The target is the plasmid stabilization protein from Hyphomicrobiales.

Target sequence: MIVVLTNEAKADLERIGDFIAADNPRRAETFIAELLDRCLRLAEMPQAYPLIPRYEQSGIRRRPYENYLVFYRVTQTRVEILHILNGAQDYESILFPQS

Starting minibinder sequence: QQQQQDDDADDERSWEELVALARALRRFLEDDDDSPEEFARIMDQLRRVIDSSPYPREFSLLRFALDLLARLYNRRLRRERRR

In silico complex, binder last:
Amino acid sequence: MIVVLTNEAKADLERIGDFIAADNPRRAETFIAELLDRCLRLAEMPQAYPLIPRYEQSGIRRRPYENYLVFYRVTQTRVEILHILNGAQDYESILFPQS
Amino acid sequence: QQQQQDDDADDERSWEELVALARALRRFLEDDDDSPEEFARIMDQLRRVIDSSPYPREFSLLRFALDLLARLYNRRLRRERRR
Repeated sequence: MIVVLTNEAKADLERIGDFIAADNPRRAETFIAELLDRCLRLAEMPQAYPLIPRYEQSGIRRRPYENYLVFYRVTQTRVEILHILNGAQDYESILFPQS
Repeated sequence: QQQQQDDDADDERSWEELVALARALRRFLEDDDDSPEEFARIMDQLRRVIDSSPYPREFSLLRFALDLLARLYNRRLRRERRR
């Protein structure tokens, strides 16, 4: 099973890496390396983390990592990482916009 | 599961190698070892596994994350050289 990033998740990861690097460049590097290891492990047990409460029909799951949540969905062939957001954000407005 | 592992033996071996290299990279970065030569060696190994893999789209996360990591590492290295 494959693990991919959406363009939104790539932008999130760049933003977070740059944010951490402004204060602690080595921590930004270890953060990216550990997140990489954790994302690789999602492919081993893709349904290990719960669906978002109240939005279970979306199929989107959330995996905590430090102060961040990794939002992903599982298809028959891949794990799609949709966003990486701070848990204190209003991430539901980002994931489920009303227009 | 056993039949799936037999069918995917080469795939499983490549994935396990990639996991091992990513852990080695994490350990290297977590130590206070600032050997640019060792960093380049680990990154080259990871890129070779990704490039030779039958899963180039599956490794898009890894390629992106490695490119980001290399950018951050080289930026820090450049700052240290300017002191």

Nothing here has been measured in the lab: the structures and all changes in binding are computed predictions.

## Mutant 1: R23L

R23L leaves predicted affinity about the same. In binder helix 1, R23 forms a salt bridge with target D37 but also sits near the positive charge of target R41. Leucine makes no lasting contact, so losing an attraction and a repulsion together may even out. The starting design remains the parent.

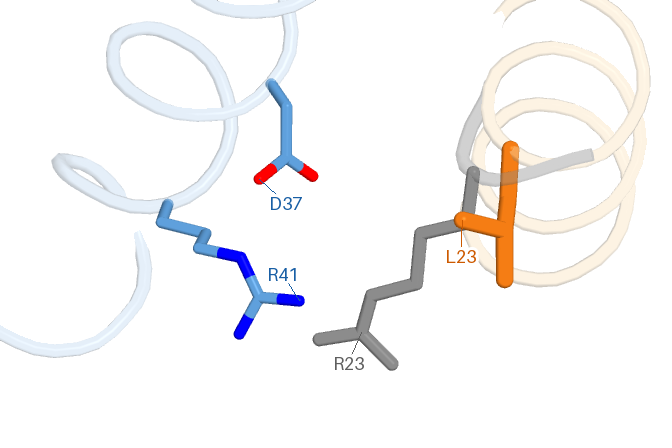
R23L beside target D37 and R41, with the old side chain gray, the new one orange and target residues blue. In every panel, a dashed line is a polar contact in that particular model; the text goes by what most predictions agree on, which may be fewer bonds.

## Mutant 2: D33E

With D33E, predicted affinity is essentially unchanged. This binder loop aspartate only grazes target R26, and glutamate finds no steady partner, which suggests a peripheral position. The mutation is not kept.

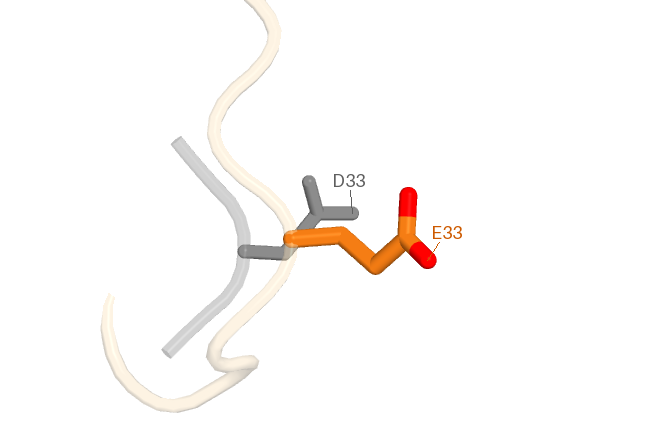
D33E, with no target residue near enough to be drawn.

## Mutant 3: D11A, F64A, L69I

Together, D11A, F64A and L69I give much higher predicted affinity, and this mutant becomes the parent. In binder helix 3, F64 lies against target L5, K10, L13 and E14, whereas alanine touches only K10. Position 69 moves from target E29 to I32 and A33, more natural partners for a hydrophobic side chain. Binder position 11 has no steady contact either way.

In binder helix 1, W15 gains target I2 and V3, and R23 gains a salt bridge to target E44. Removing the bulky ring may let both helices settle better, but no mutation can be credited alone.

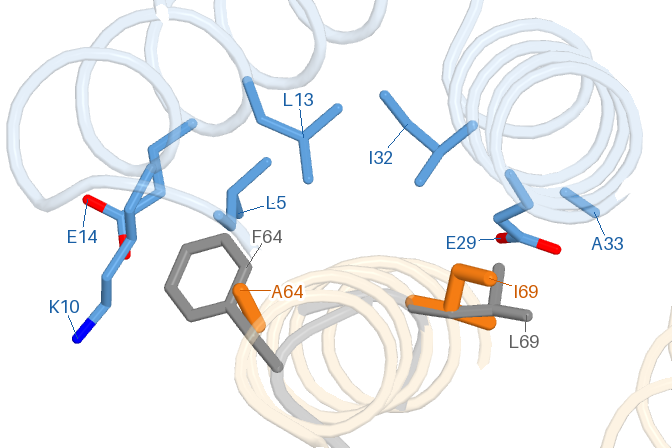
F64A and L69I among target L5, K10, L13, E14, E29, I32 and A33.

## Mutant 4: A65I

A65I lowers predicted affinity and is dropped. The larger helix 3 side chain reaches target K10 and L13, but binder S60 loses its hydrogen bond to the backbone of target L5. Binder V19 and L29 also leave target L40 and E29, respectively. Isoleucine may act as a wedge where alanine allows a close approach.

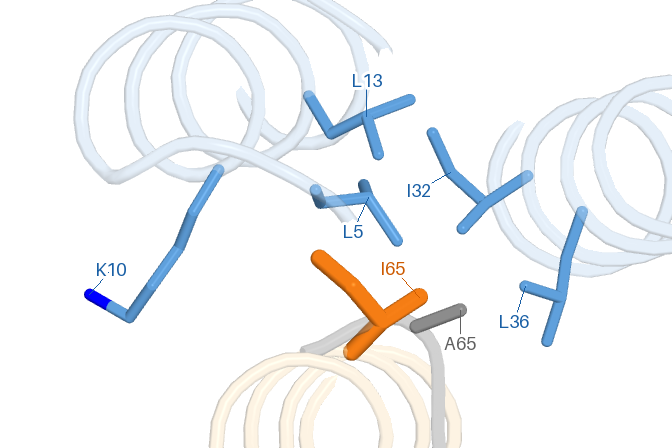
A65I with target L5, K10, L13, I32 and L36.

## Mutant 5: E30Q, E58A, F59Q

Predicted affinity is lower with E30Q, E58A and F59Q, so the parent stands. Binder Q30 replaces a like-charge encounter with target E34 by a hydrogen bond, which looks favorable. However, binder E58 gives up its salt bridge to target R78 and its packing on I2, leaving alanine against target V4. Neither residue at binder position 59 makes steady contact. The lost salt bridge is a plausible cost, as is the S60 hydrogen bond, which the binder loses again.

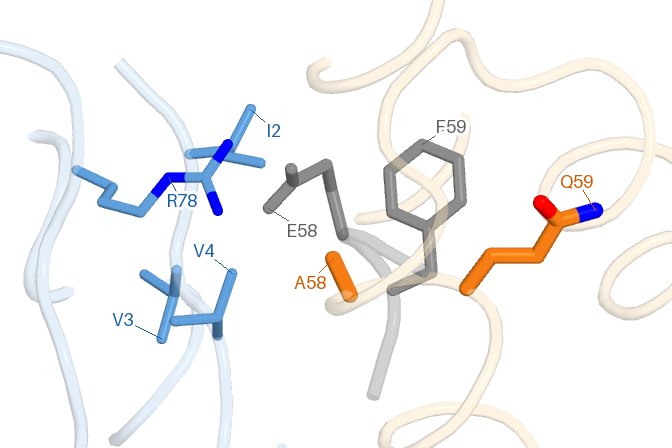
E58A and F59Q near target I2, V3, V4 and R78.

## Mutant 6: R26M, L29F, A65I

Combining R26M, L29F and A65I yields lower predicted affinity, and the set is discarded. In binder helix 1, M26 rests on target E34 and D37 instead of A33 and E34, while F29 extends from target E29 to T30 and A33. As with A65I alone, binder V19 and S60 lose their contacts, so I65 is the likeliest cause.

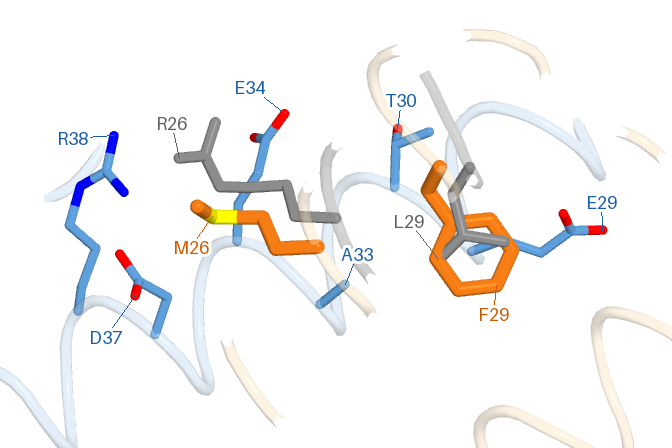
L29F and R26M along target E29, T30, A33, E34, D37 and R38.

## Mutant 7: D34Q, L61I, R76H

The mutant carrying D34Q, L61I and R76H has lower predicted affinity and is not kept. Binder L61 nestles among target V3, V4, L5, L36, C39, L40 and I81, of which isoleucine retains only L5. The other mutations remove salt bridges from binder D34 to target R26 and from binder R76 to target E29, although histidine still hydrogen-bonds to E29. Lost packing and lost charge pairing could both contribute.

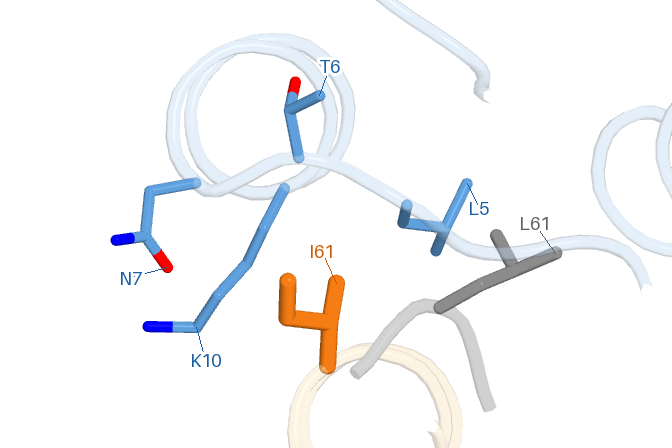
L61I near target L5, T6, N7 and K10, with the old binder overlaid on the new pose.

## Mutant 8: L61Q

L61Q makes little difference to predicted affinity, and the parent stays. Glutamine leaves most of the hydrophobic cluster to lie on target L5, N7 and K10, hydrogen-bonding to N7. Binder R23 loses its salt bridges, while binder W15 and L18 pick up target A43 and L40, respectively. The altered pose appears to compensate for what it gives up.

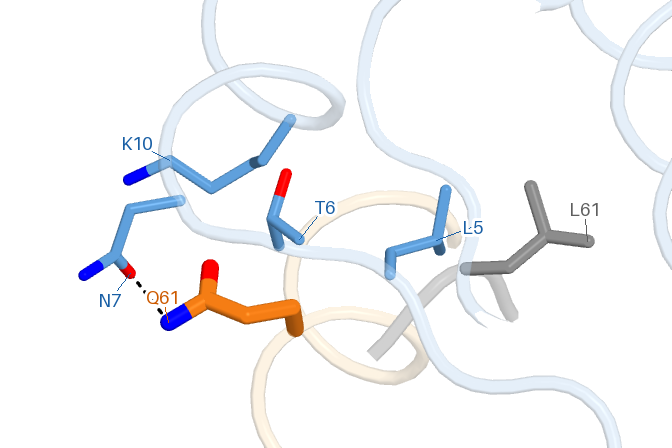
L61Q beside target L5, T6, N7 and K10, with the old binder superimposed on the new pose.

## Mutant 9: L61F

Predicted affinity is lower for L61F, so leucine is retained. The ring occupies much the same cluster but misses target V3 and I81, and binder S60 loses its bond to the target L5 backbone. Since isoleucine also appears in a poorer mutant and glutamine is tolerated, shape and flexibility may matter more here than hydrophobicity.

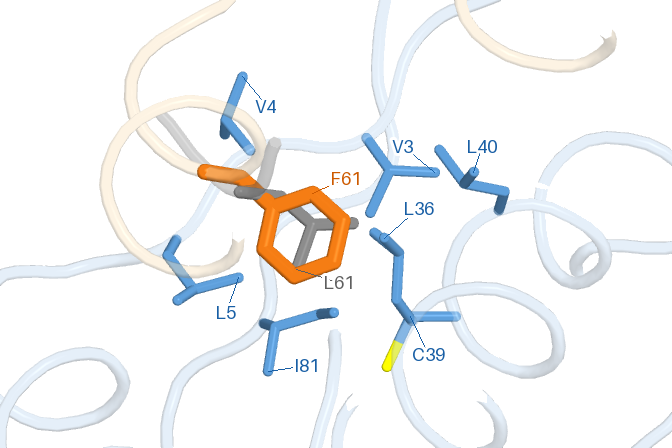
L61F among target V3, V4, L5, L36, C39, L40 and I81.

## Mutant 10: I69L, L72E, R79Y

I69L, L72E and R79Y lower predicted affinity sharply and are dropped. Binder L72 covers the small target residues G17 and A28. Glutamate instead brings a negative charge near target D18 and E29, a likely penalty, though it is not tested alone. Binder L69 keeps target I32 and A33 and adds E29, while binder Y79 settles on target P25, which arginine only skims.

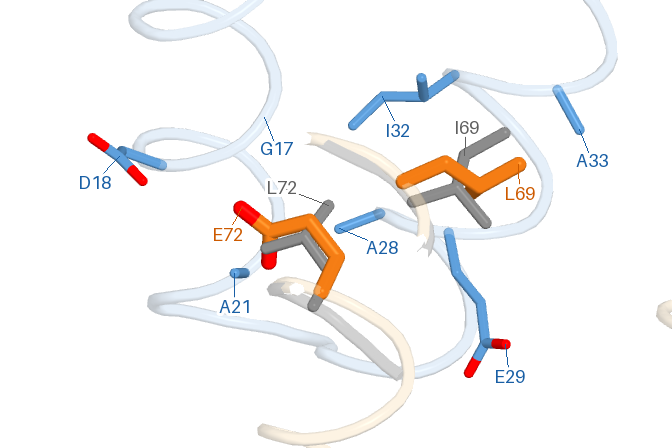
L72E and I69L with target G17, D18, A21, A28, E29, I32 and A33.

## Mutant 11: R26M, E30Q, D32G

With R26M, E30Q and D32G, predicted affinity is higher, making this the new parent. Binder M26 keeps target A33 and E34 and adds D37. Binder Q30 removes a negative charge beside target E34, hydrogen-bonds to it and touches target T30. In the binder loop, G32 forms a backbone hydrogen bond with target R26, which aspartate hardly reaches.

R26M and E30Q each appear earlier in a mutant with lower predicted affinity, so a combination's outcome need not apply to each of its parts. Their separate contributions remain unknown.

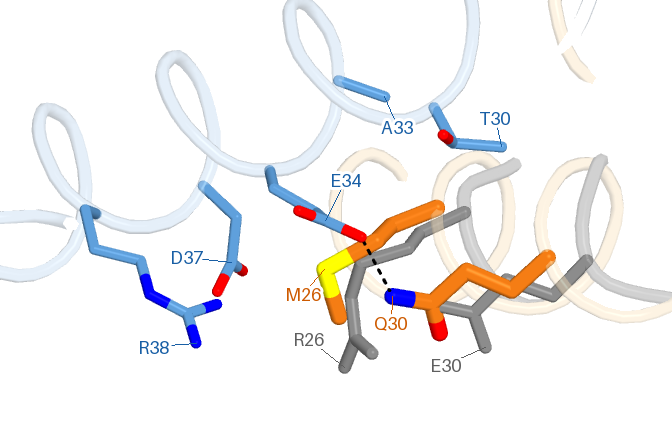
R26M and E30Q facing target T30, A33, E34, D37 and R38.

## Mutant 12: F59M, L68F, L72F

Predicted affinity is far lower after F59M, L68F and L72F, and none is kept. Binder L68 fits against target L13, E14 and I32, but phenylalanine holds only E14. Binder F59 touches target I2 in this parent, and methionine loses that contact. Binder F72 spreads beyond target G17 and A28 to A21, E29 and I32, so its wider reach either fails to compensate or adds to a poor fit.

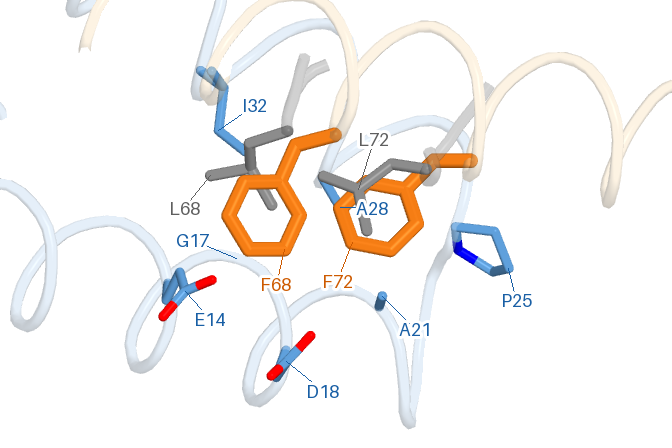
L72F and L68F against target E14, G17, D18, A21, P25, A28 and I32.

## Mutant 13: R23K, A65R, R76K

R23K, A65R and R76K give much lower predicted affinity, leaving the parent in place. The mutant cannot be placed reliably on the target, so its contacts are unknown. In the parent, binder R23 and R76 pair with target D37 and E29, and binder A65 sits just within reach of target L5, L13 and L36. A long, charged arginine probably suits that hydrophobic space poorly, though the lysines may also matter.

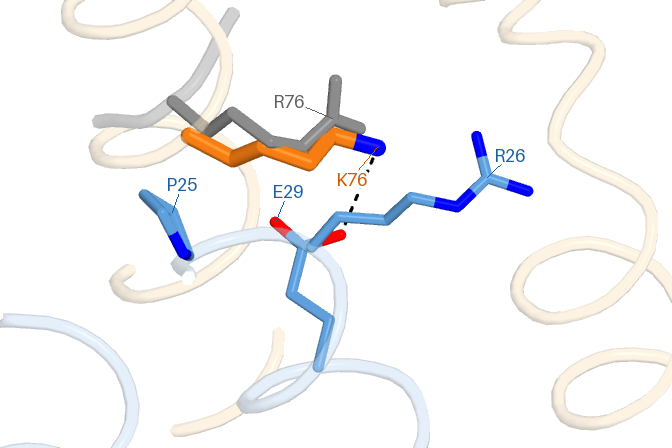
R76K with target P25, R26 and E29.

## Mutant 14: W15Q

W15Q brings higher predicted affinity and joins the parent. In binder helix 1, tryptophan lies on target I2, V3 and L40. Glutamine keeps the packing on I2 and V3 and hydrogen-bonds to the backbone of V3 and L40. Its amide probably satisfies backbone groups left available among these hydrophobic side chains.

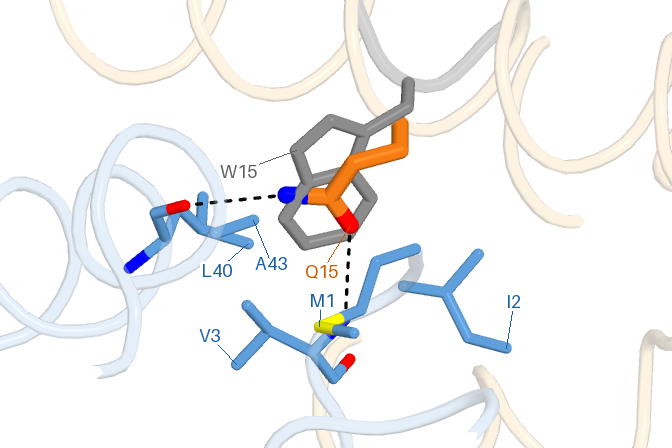
W15Q beside target M1, I2, V3, L40 and A43.

## Mutant 15: L62T

Predicted affinity holds roughly level with L62T, which is not adopted. In binder helix 3, leucine presses on target L5 and L40, while threonine only brushes them, along with V3 and L36. Binder A65 gains contact with target L36, which may offset the looser fit.

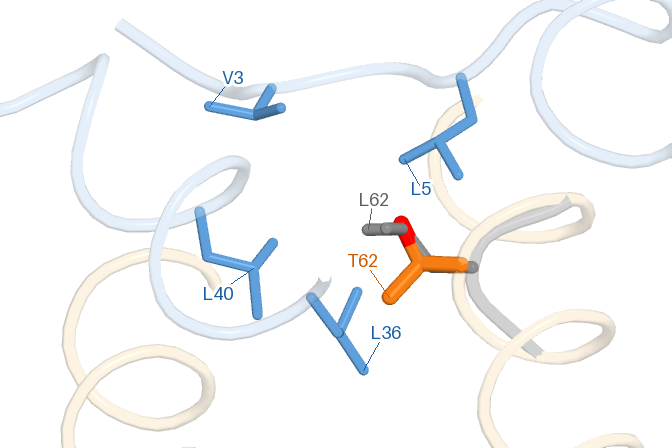
L62T near target V3, L5, L36 and L40.

## Mutant 16: L18I, L72I, R76P

For L18I, L72I and R76P, predicted affinity is much lower, and the parent is retained. Binder position 18 remains marginal to target L40, and I72 adds target A21 and P25 to leucine's contacts. Proline loses the packing of binder R76 on target P25, R26 and E29, along with the E29 salt bridge. It may also distort helix 3, consistent with binder E80 losing its salt bridge to target R26.

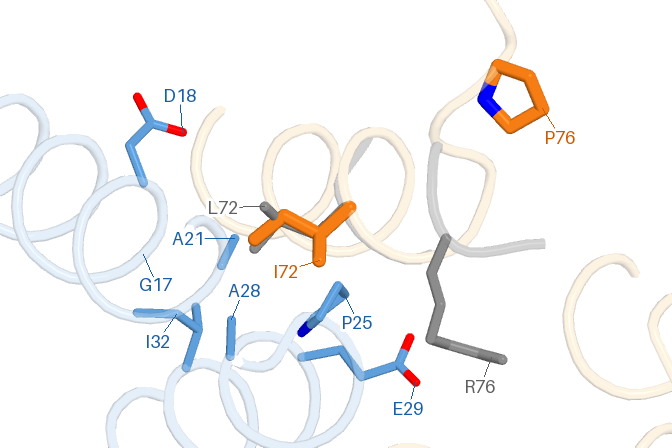
L72I and R76P with target G17, D18, A21, P25, A28, E29 and I32.

## Mutant 17: A22V

A22V has no clear effect on predicted affinity and is left out. In binder helix 1, alanine scarcely reaches target L40, whereas valine meets L36, D37 and L40. The contacts do not explain why this added packing brings no benefit.

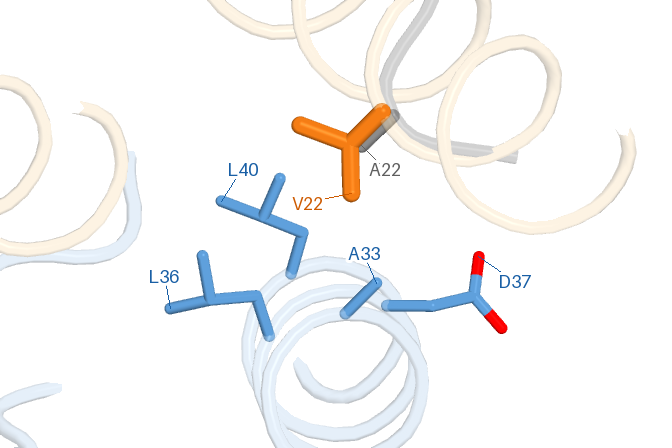
A22V facing target A33, L36, D37 and L40.

## Mutant 18: M26F, L68P, R75H

M26F, L68P and R75H send predicted affinity far lower and are discarded. Binder P68 loses target L13 and I32 and probably disrupts helix 3. Histidine gives up the salt bridge from binder R75 to target D18. Binder F26 trades target A33 and D37 for T30, while binder Q30 loses both T30 and E34. Any of these could contribute.

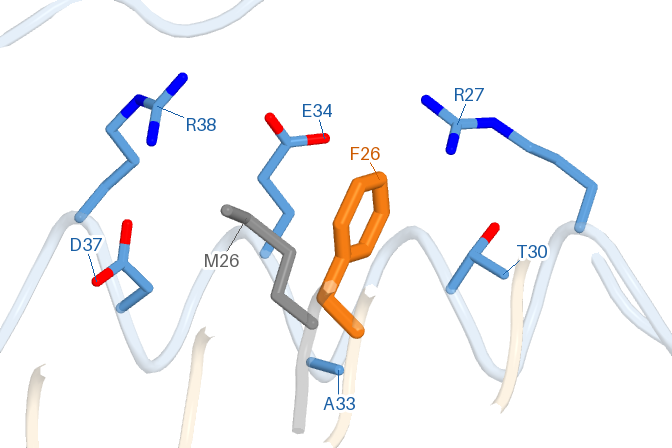
M26F near target R27, T30, A33, E34, D37 and R38.

## What the target wants

The best design is mutant 14, which carries D11A, W15Q, R26M, E30Q, D32G, F64A and L69I. Its predicted affinity is much higher than the starting design's, and its interface is modelled with confidence.

Final sequence: QQQQQDDDADAERSQEELVALARALMRFLQDGDDSPEEFARIMDQLRRVIDSSPYPREFSLLRAALDLIARLYNRRLRRERRR

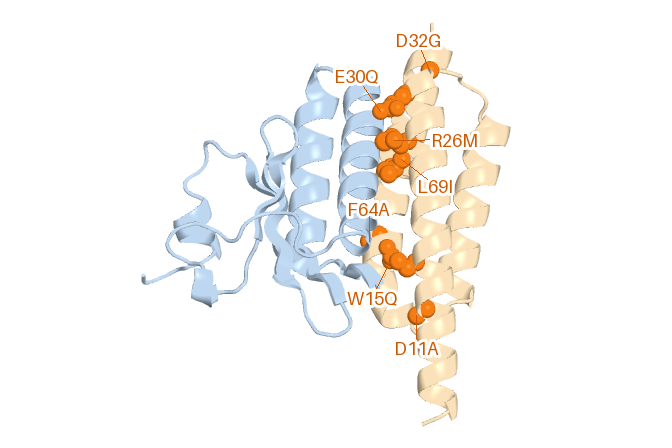
The final complex, with the target pale blue, the binder pale orange and side chains that differ from the start as orange spheres.

The predictions favor a binder whose helix 3 presents small residues at 64 and 65 and aliphatic ones at 68, 69 and 72, covering target L13, G17, A28, I32 and A33. Leucine or glutamine suits binder position 61, and leucine or threonine suits 62. Around this core, they favor keeping the salt bridges from binder E58 to target R78, R75 to target D18, R76 to target E29, and D34 and E80 to target R26.

On binder helix 1, the clearest predicted preference is glutamine at 15, bonding to the target backbone. Methionine at 26, neutral glutamine at 30 and glycine at loop position 32 are favored as a set.

The predictions argue against isoleucine at binder position 65 and phenylalanine at 61. With less certainty, because the evidence comes from combined mutations, they also disfavor aromatic rings at 64, 68 and 72, arginine at 65, a negative charge at 72, and proline within helix 3.